Questions at the Edge of a Polymerase Domain: A Nanobody Loop Examined Change by Change

The target is the C-terminal domain-containing protein of the RNA polymerase alpha subunit from Candidatus Moranbacteria, and the sequence shown may be only one domain of it. In bacteria generally, this part of the alpha subunit helps the polymerase engage promoter DNA and regulatory proteins.

Target sequence: MNVEIKLSGITVNTLARMQIIFGNRLKIVNFSENTQLFDVIFISEFPDDNEPSLDEMFGLVIRVVNEVNIKTLNCSVDNIGLLSHTVNCLKRADINTVKDLIGQTERDLVRIMGVSSSTIEDIRKVLAKVGFTLKG

The binder is a nanobody, a single antibody domain of 119 residues, numbered here straight along its chain.

Starting design: QVQLAETGGGLVQPGGARTLSCAASESLDNIDAMGWYRQAPGKPRELVAEITRGGTEEYGDSLKGRFTISRDNAANTVNLQMNNLAPEDTALYYCNAVFIRGNTEIHYWGQGTQVTVSS

Here is the predicted structure of the unmutated complex.
Amino acid sequence: MNVEIKLSGITVNTLARMQIIFGNRLKIVNFSENTQLFDVIFISEFPDDNEPSLDEMFGLVIRVVNEVNIKTLNCSVDNIGLLSHTVNCLKRADINTVKDLIGQTERDLVRIMGVSSSTIEDIRKVLAKVGFTLKG
Amino acid sequence: QVQLAETGGGLVQPGGARTLSCAASESLDNIDAMGWYRQAPGKPRELVAEITRGGTEEYGDSLKGRFTISRDNAANTVNLQMNNLAPEDTALYYCNAVFIRGNTEIHYWGQGTQVTVSS
């Protein structure tokens, strides 16, 4: 089945989360400087023998967009744009997902071998891009 | 589920004419817009013509005046009349159906029909 979904008027934070989830299946097709909003296209693949109805497909799209935070939380820390050094430090400390990372305070992170002020800055910058912060 | 079936492609001499037809499995009255796109080798897919449920027509910039889109509600088809065809019109022509709800558009695509304008 050849179905494309266009979403209009999404924010930069939602876009960043969607890019993490969909990767190269997501294409930016418009940006409005006046509103600072993006339009995107992504392809949804369904088996022919289990294709959703039109109403089900609209409902699925709404649910996917609403659940993008939860899906982003379960992503590995190596998939959100952190520097390789930062990822290595986090994984050695068993901080493997975004959810694990946002459960840490800065004080927790500075105890990790190899974590410096530049490492903390990398973490804060990347998390802020996707609309998350460290604990406390 | 929406299925689209294109017909009318084939080989055409320069200066010739051809009509493409797209049959939809959904009633045209339930489709927000239907249209035609084309893709030549090595080029991006581009709009040829689109007609909304309300009858508003839009054409690709280079195609206005030569191409005409129309609805046939009785046959449940959207047709593309192409006139004065040239080699640059050679492409795979895709039928498209669009459903719009809020900020979300769902686009269905046909398999495409080849139009080749011979030298």
């Amino acid at each position: 089945m050849n179905v494309e979904i266009k979403l209009s008027g999404i924010t930069v934070n939602t876009l960043a989360r969607m890019q993490i989830i969909f990767g190269n299946r997501l294409k930016i097709v418009n940006f409005s400087e006046n509103t600072q909003l993006f339009d995107v296209i992504f392809i949804s693949e369904f088996p022919d023998d289990n294709e959703p109805s039109l109403d089900e497909m609209f409902g699925l799209v709404i649910r996917v967009v609403n659940e993008v935070n939860i899906k982003t939380l379960n992503c590995s820390v190596d998939n959100i744009g952190l520097l390789s050094h930062t990822v290595n430090c986090l994984k050695r400390a068993d901080i493997n997902t975004v959810k694990d990372l946002i459960g840490q305070t800065e004080r927790d992170l500075v105890r990790i071998m190899g974590v410096s002020s530049s490492t903390i800055e990398d973490i804060r910058k990347v998390l802020a891009k996707v609309g998350f912060t460290l604990k406390g | 589920q929406v299925q689209l079936a294109e017909t009318g492609g084939g080989l055409v001499q320069p200066g010739g004419a051809r009509t493409l037809s797209c049959a939809a499995s959904e009633s045209l009255d339930n489709i927000d817009a239907m249209g035609w796109y084309r893709q030549a080798p090595g080029k991006p897919r581009e709009l040829v013509a689109e007609i909304t449920r309300g009858g508003t027509e839009e054409y690709g910039d280079s195609l206005k005046g030569r191409f005409t889109i129309s609805r046939d509600n009785a046959a449940n088809t959207v047709n593309l009349q192409m006139n004065n065809l040239a080699p640059e019109d050679t492409a795979l022509y895709y039928c498209n159906a669009v459903f719009i709800r809020g900020n979300t558009e769902i686009h269905y695509w046909g398999q495409g029909t080849q139009v080749t304008v011979s030298s």

The structures and outcomes discussed here are all computed by a structural model; they are plausible, but no experiment has confirmed them.

How does the starting design sit? Mostly through its third loop, CDR3. The backbones of N103, E105 and H107 hydrogen-bond with the backbones of the target's S8, K6 and E4, much as neighbouring strands pair in a sheet. The N103 side chain adds a hydrogen bond to the backbone of S8. Beside this strand lies a greasy helical patch of the target, L54, M57, F58 and V61, which meets the binder's F99, T104 and I106. Charges help at the rim: the binder's R101 pairs with the target's D55, and its framework R45 with the target's E4. Q1, also framework, hydrogen-bonds to the target's E51. This is the first "best design so far", and each round changes the best one available at that point.

Q: What happens with R101P/T104Y/I106V?

A: The variant is predicted to bind much more weakly, so the starting design stays in place. R101 had paired with D55 and leaned on F58, T104 had touched L7, F58 and V61, and I106 had covered M57 and F58. The model finds no dependable placement for the new loop. One likely factor is that proline carries no charge to offer D55, though the three replacements cannot be separated.

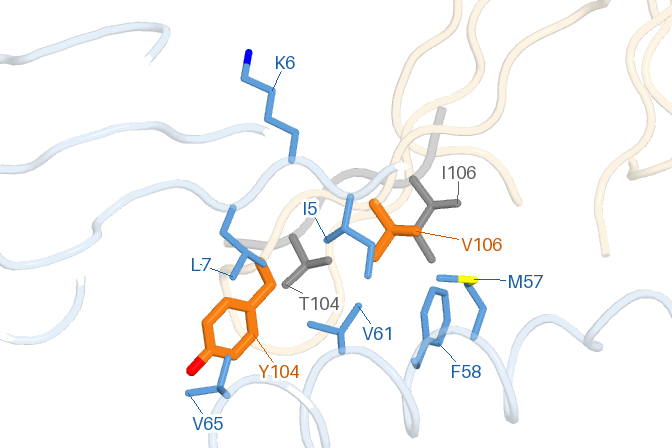
Close-up of T104Y and I106V, with the old side chains in gray, the new ones in orange and target residues including L7, M57, F58 and V61 in blue. The close-ups each come from a single predicted structure, whose polar contacts are dashed; the text counts only contacts that most of the models share.

Q: And I100L/R101N/I106W?

A: This combination is predicted to diminish binding greatly, and the best design so far is unchanged. I100 only grazes F58, so more is at stake at R101, with its D55 salt bridge, and at I106, set against M57 and F58. None of these contacts can be relied on in the variant. Asparagine is neutral, which probably costs the attraction to D55; tryptophan's extra bulk may also matter.

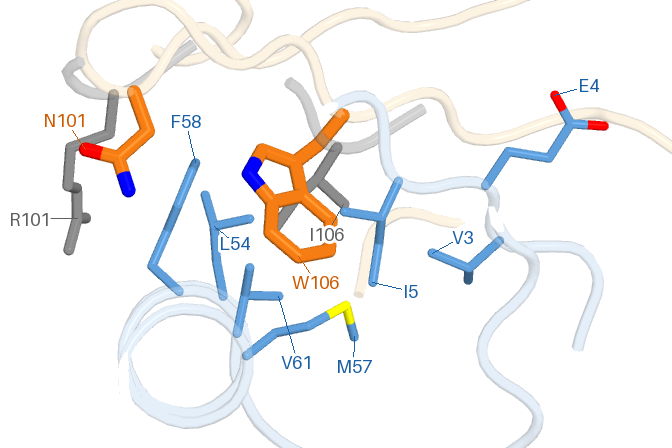
Close-up of I106W and R101N, laid onto the earlier design's pose, near the target's M57, F58 and V61.

Q: Suppose the round is I100V/R101W/T104R/Y108F. What then?

A: Binding is predicted to be much weaker, and the starting design is kept. Position 101 again gives up the charge that faced D55, while T104, which had rested on L7, F58 and V61, becomes a charged arginine. Y108 had made only light contact with M1, E51, L54 and M57. The modelled loop has no trustworthy position, perhaps partly because tryptophan cannot replace the salt bridge.

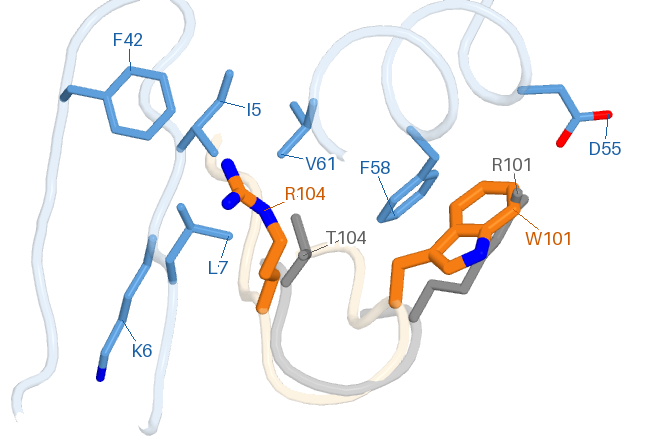
Close-up of R101W and T104R, laid onto the earlier design's pose, near the target's L7, D55, F58 and V61.

Q: How does F99W/N103V/I106D/Y108L fare?

A: Much worse: it is predicted to bind far more weakly than the best design so far, which remains. F99 had sat against L54 and F58, I106 against M57 and F58, and N103 had held S8 through both backbone and side chain. The variant yields no reliable arrangement. Valine's side chain cannot form hydrogen bonds, so the side-chain link to S8 is presumably lost, but any of the four replacements may contribute.

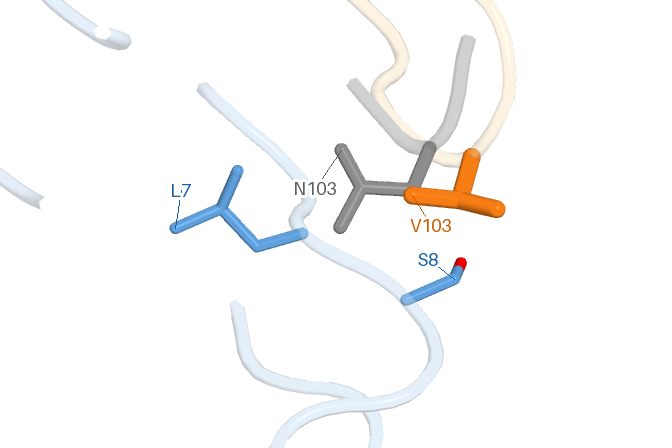
Close-up of N103V, laid onto the earlier design's pose, beside the target's L7 and S8.

Q: What does F99K/I106Y/Y108L do?

A: It is predicted to diminish binding by a large margin, so nothing is carried forward. F99 and I106 both had greasy neighbours, L54 and F58 for the first, M57 and F58 for the second, while Y108 touched the target only lightly. The model cannot place the new loop with confidence. Lysine puts a charge where an aromatic ring met greasy residues, a plausible part of the loss.

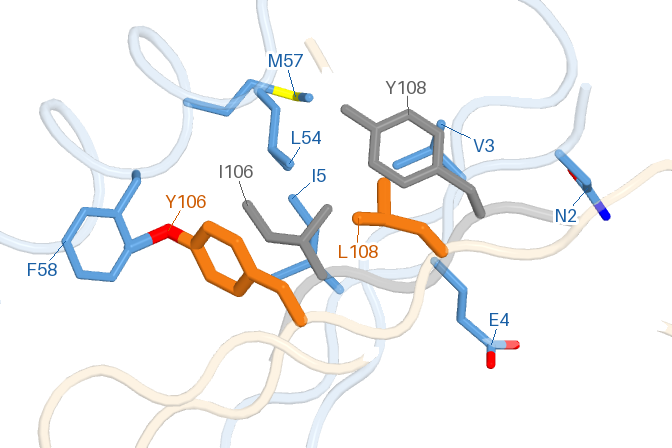
Close-up of I106Y and Y108L near the target's V3, L54, M57 and F58.

Q: Now T104R/I106V/Y108F. Better or worse?

A: Worse, though less drastically: it is predicted to bind more weakly, and the starting design still leads. Here the contacts stay visible. R104 trades L7 for I62 while keeping F58 and V61, V106 still covers M57 and F58, and F108 rests more firmly on L54 and M57. Contact alone therefore doesn't explain the result. A charged arginine among greasy residues may be one cost.

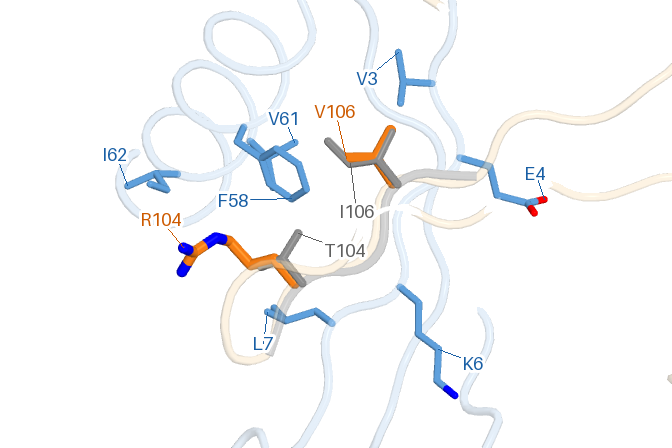
Close-up of T104R and I106V near the target's L7, F58, V61 and I62.

Q: What of N103E/E105S/H107L/Y108I?

A: The prediction is much weaker binding, and the best design so far is untouched. Three of these residues, N103, E105 and H107, supply the backbone pairing to S8, K6 and E4, and N103 adds its side-chain bond to S8. No confident arrangement survives. Glutamate is larger than asparagine and negatively charged, so it may fit poorly beside S8; the round cannot say how much each replacement matters.

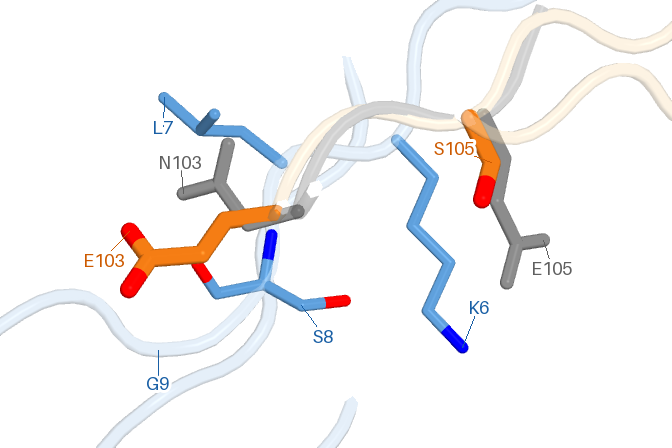
Close-up of N103E and E105S near the target's K6, L7 and S8.

Q: And R101K/E105S/Y108L?

A: This one is predicted to bind more weakly, so it is set aside. K101 still touches F58 but loses the salt bridge with D55. S105 keeps its backbone bond to K6 without the packing, and L108 settles on V3 and M57. Away from the replacements, framework R45 loses its salt bridge with E4. Serine is smaller than glutamate and uncharged, which likely leaves less to engage K6.

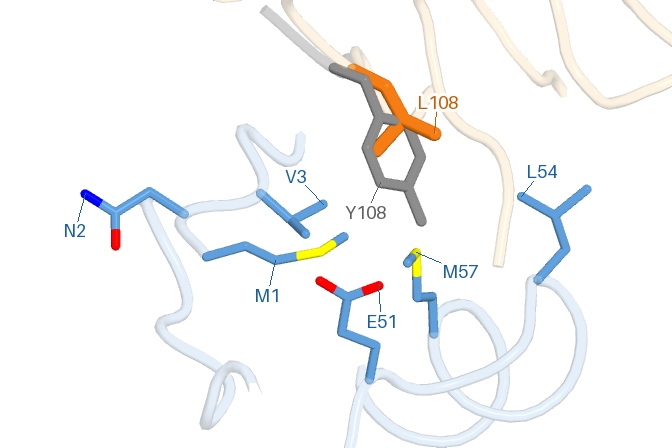
Close-up of Y108L near the target's V3, L54 and M57.

Q: Does N103K/E105Q/I106Y/Y108V change the picture?

A: Not for the better: binding is predicted to drop sharply, and the starting design holds its place. N103 had its double hold on S8, E105 its backbone bond and packing at K6, and I106 its cover over M57 and F58. The model commits to none of these in the variant. Glutamine lacks glutamate's negative charge, which may remove some attraction to K6.

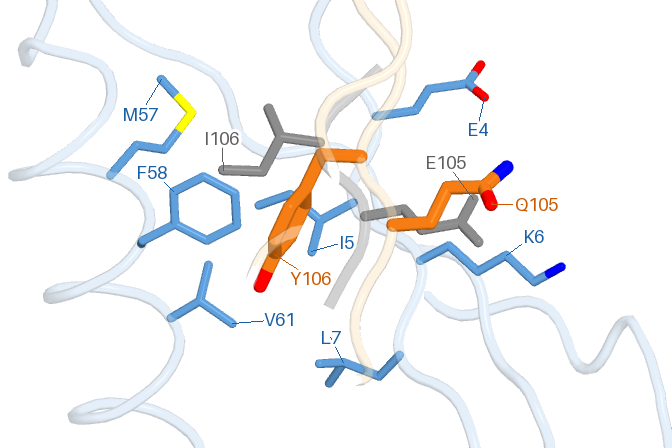
Close-up of I106Y and E105Q, laid onto the earlier design's pose, near the target's K6, M57 and F58.

Q: Next comes I100A/R101K/Y108R. What is the outcome?

A: It is predicted to bind more tightly, and it becomes the best design so far. The contacts do not show why. A100 grazes F58 just as I100 did, K101 stays on F58 but gives up the salt bridge with D55, and R108 only brushes E51 and M57. Lysine does at least keep a positive charge near D55. The gain belongs to the trio, not to any one member.

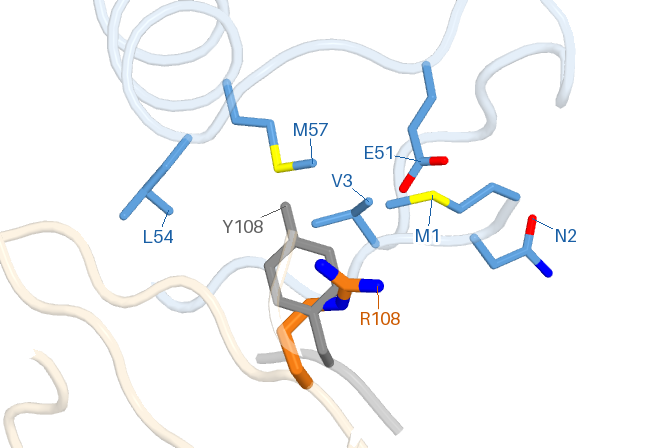
Close-up of Y108R near the target's E51, L54 and M57.

Q: From that new base, what does F99H/K101R/N103Q/E105K do?

A: It is predicted to bind much more weakly, so the A100/K101/R108 design stays on top. F99 had rested on L54 and F58, N103 had held S8, and E105 had paired with K6 through its backbone; no dependable contacts replace them. Putting lysine at 105 sets one positive charge near another, K6, and the likely repulsion is one candidate cause among four replacements.

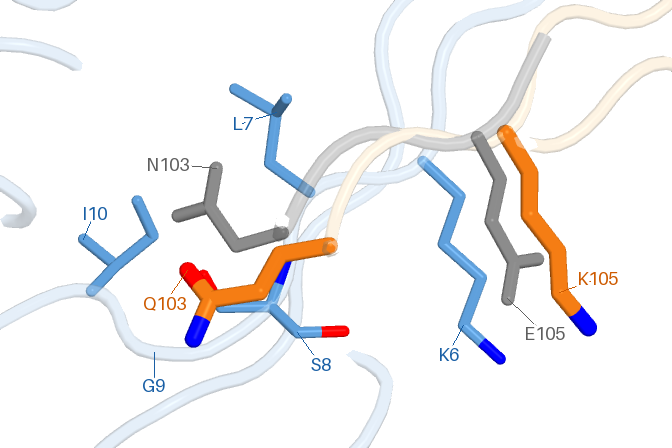
Close-up of N103Q and E105K near the target's K6, L7 and S8.

Q: What about N103D/I106L/H107K?

A: Binding is predicted to fall greatly, and the best design so far is retained. N103 and H107 had been backbone partners of S8 and E4, with I106 between them on M57 and F58. The variant has no settled pose. Aspartate is close to asparagine in size but negatively charged, so that charge may be unwelcome beside S8, although the other two replacements could be as much to blame.

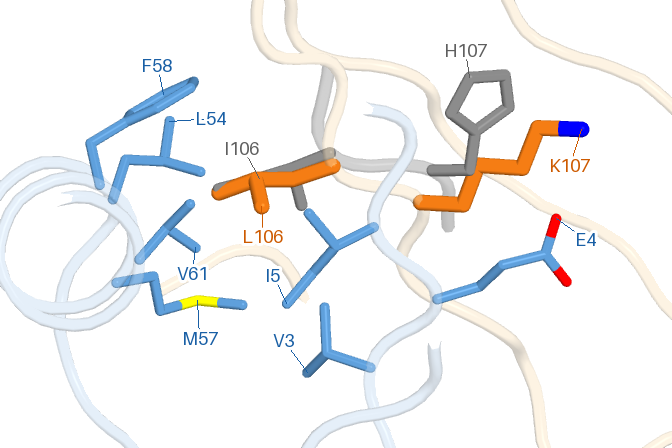
Close-up of I106L and H107K near the target's E4, M57 and F58.

Q: And T52S/K101F/T104I/R108Y?

A: Much weaker binding is predicted, and the current leader remains. T52, in the second loop, had no steady contact with the target. K101 had touched F58, T104 had touched F58 and V61, and R108 had brushed E51 and M57. The model offers no firm placement now. Phenylalanine may suit F58, but it has no charge for nearby D55, which could be part of the problem.

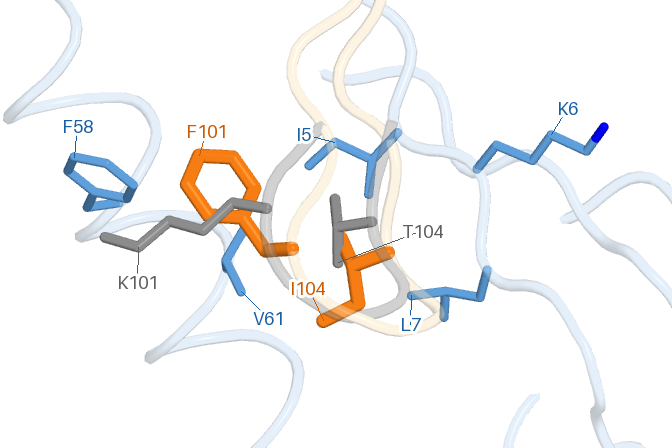
Close-up of T104I and K101F near the target's F58 and V61.

Q: How about A100I/K101A/E105F/I106L?

A: The variant is predicted to bind far more weakly, and nothing changes hands. K101 had leaned on F58, E105 had paired with and packed against K6, and I106 had covered M57 and F58, while A100 was barely involved. None of this is confidently kept. Alanine and phenylalanine remove charges at 101 and 105, close to D55 and K6, a reasonable suspicion but not an isolated cause.

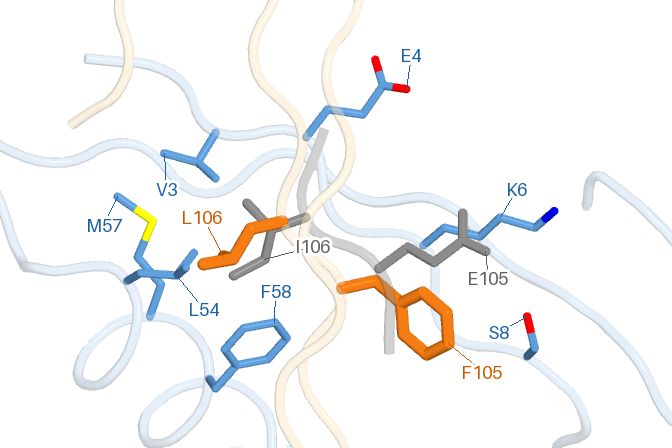
Close-up of E105F and I106L, laid onto the earlier design's pose, near the target's K6, M57 and F58.

Q: What does K101R/T104I/H107Y/R108Y bring?

A: It is predicted to boost binding, and it replaces the best design so far. R101 regains the salt bridge with D55 and stays on F58. I104 keeps F58 and V61 and adds I62; Y107 keeps its backbone bond to E4 and also reaches K6; Y108 rests on L54. The unchanged I106 now touches V61 too. Greasy isoleucine plausibly suits that patch, yet T104I and R108Y also appear in the much weaker T52S/K101F round, so they are not sufficient alone.

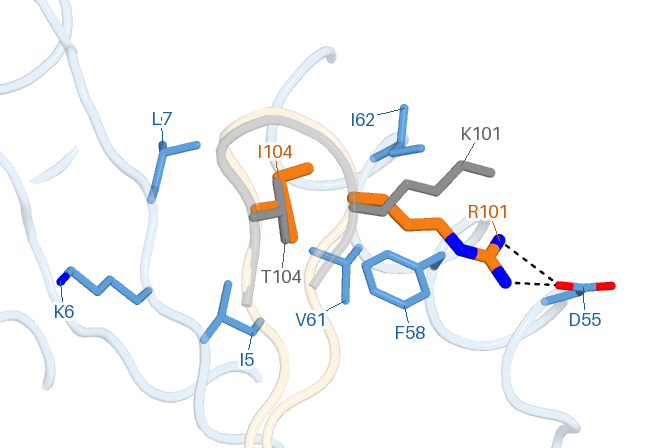
Close-up of T104I and K101R near the target's D55, F58, V61 and I62.

That last design is the best overall, and it is predicted to bind far more tightly than the start, with moderate confidence in its modelled interface. It differs from the start by I100A/T104I/H107Y.

Final design: QVQLAETGGGLVQPGGARTLSCAASESLDNIDAMGWYRQAPGKPRELVAEITRGGTEEYGDSLKGRFTISRDNAANTVNLQMNNLAPEDTALYYCNAVFARGNIEIYYWGQGTQVTVSS

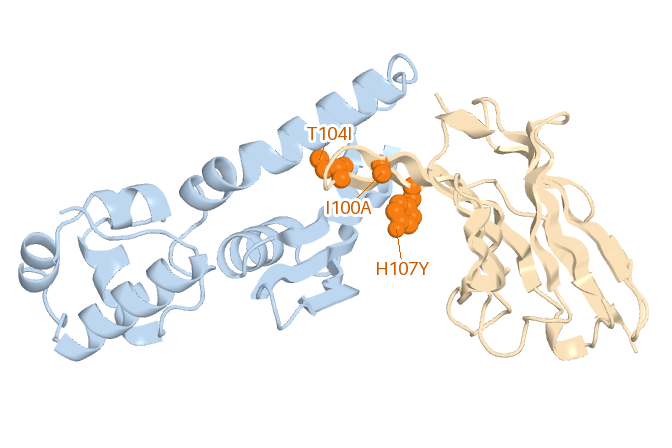
The whole final complex, with the target in pale blue, the binder in pale orange and the side chains that differ from the start as orange spheres.

So what does this target want from a binder? The predictions favor a CDR3 that pairs its backbone with S8, K6 and E4 while its side chains cover the helix beside them. At 101 they favor a positive charge near D55: lysine and arginine both occur in improved designs, while every uncharged choice tried there falls in a much weaker one. At 103 they favor asparagine, since all five substitutes, even the similar glutamine and aspartate, come with large losses, always in company.

At 99 and 106, phenylalanine and isoleucine are the safe choices against L54, M57 and F58; no replacement at either appears in an improved design, though none is tested alone. At 104, a greasy isoleucine works in the best design, whereas arginine and tyrosine appear only in weaker ones. At 105, glutamate is the choice to keep beside K6, and a positive charge looks risky. At 107, tyrosine or histidine serves, while leucine and lysine occur only in losing combinations.

Position 108 accepts tyrosine or arginine, but the plain greasy residues and phenylalanine tried there never accompany a gain. Position 100 hardly touches the target, and small alanine is enough. What to avoid, on these predictions, is losing the charge at 101, disturbing N103, or placing charge against the greasy patch. Because the replacements always arrive in groups, these remain leanings, best tested one at a time.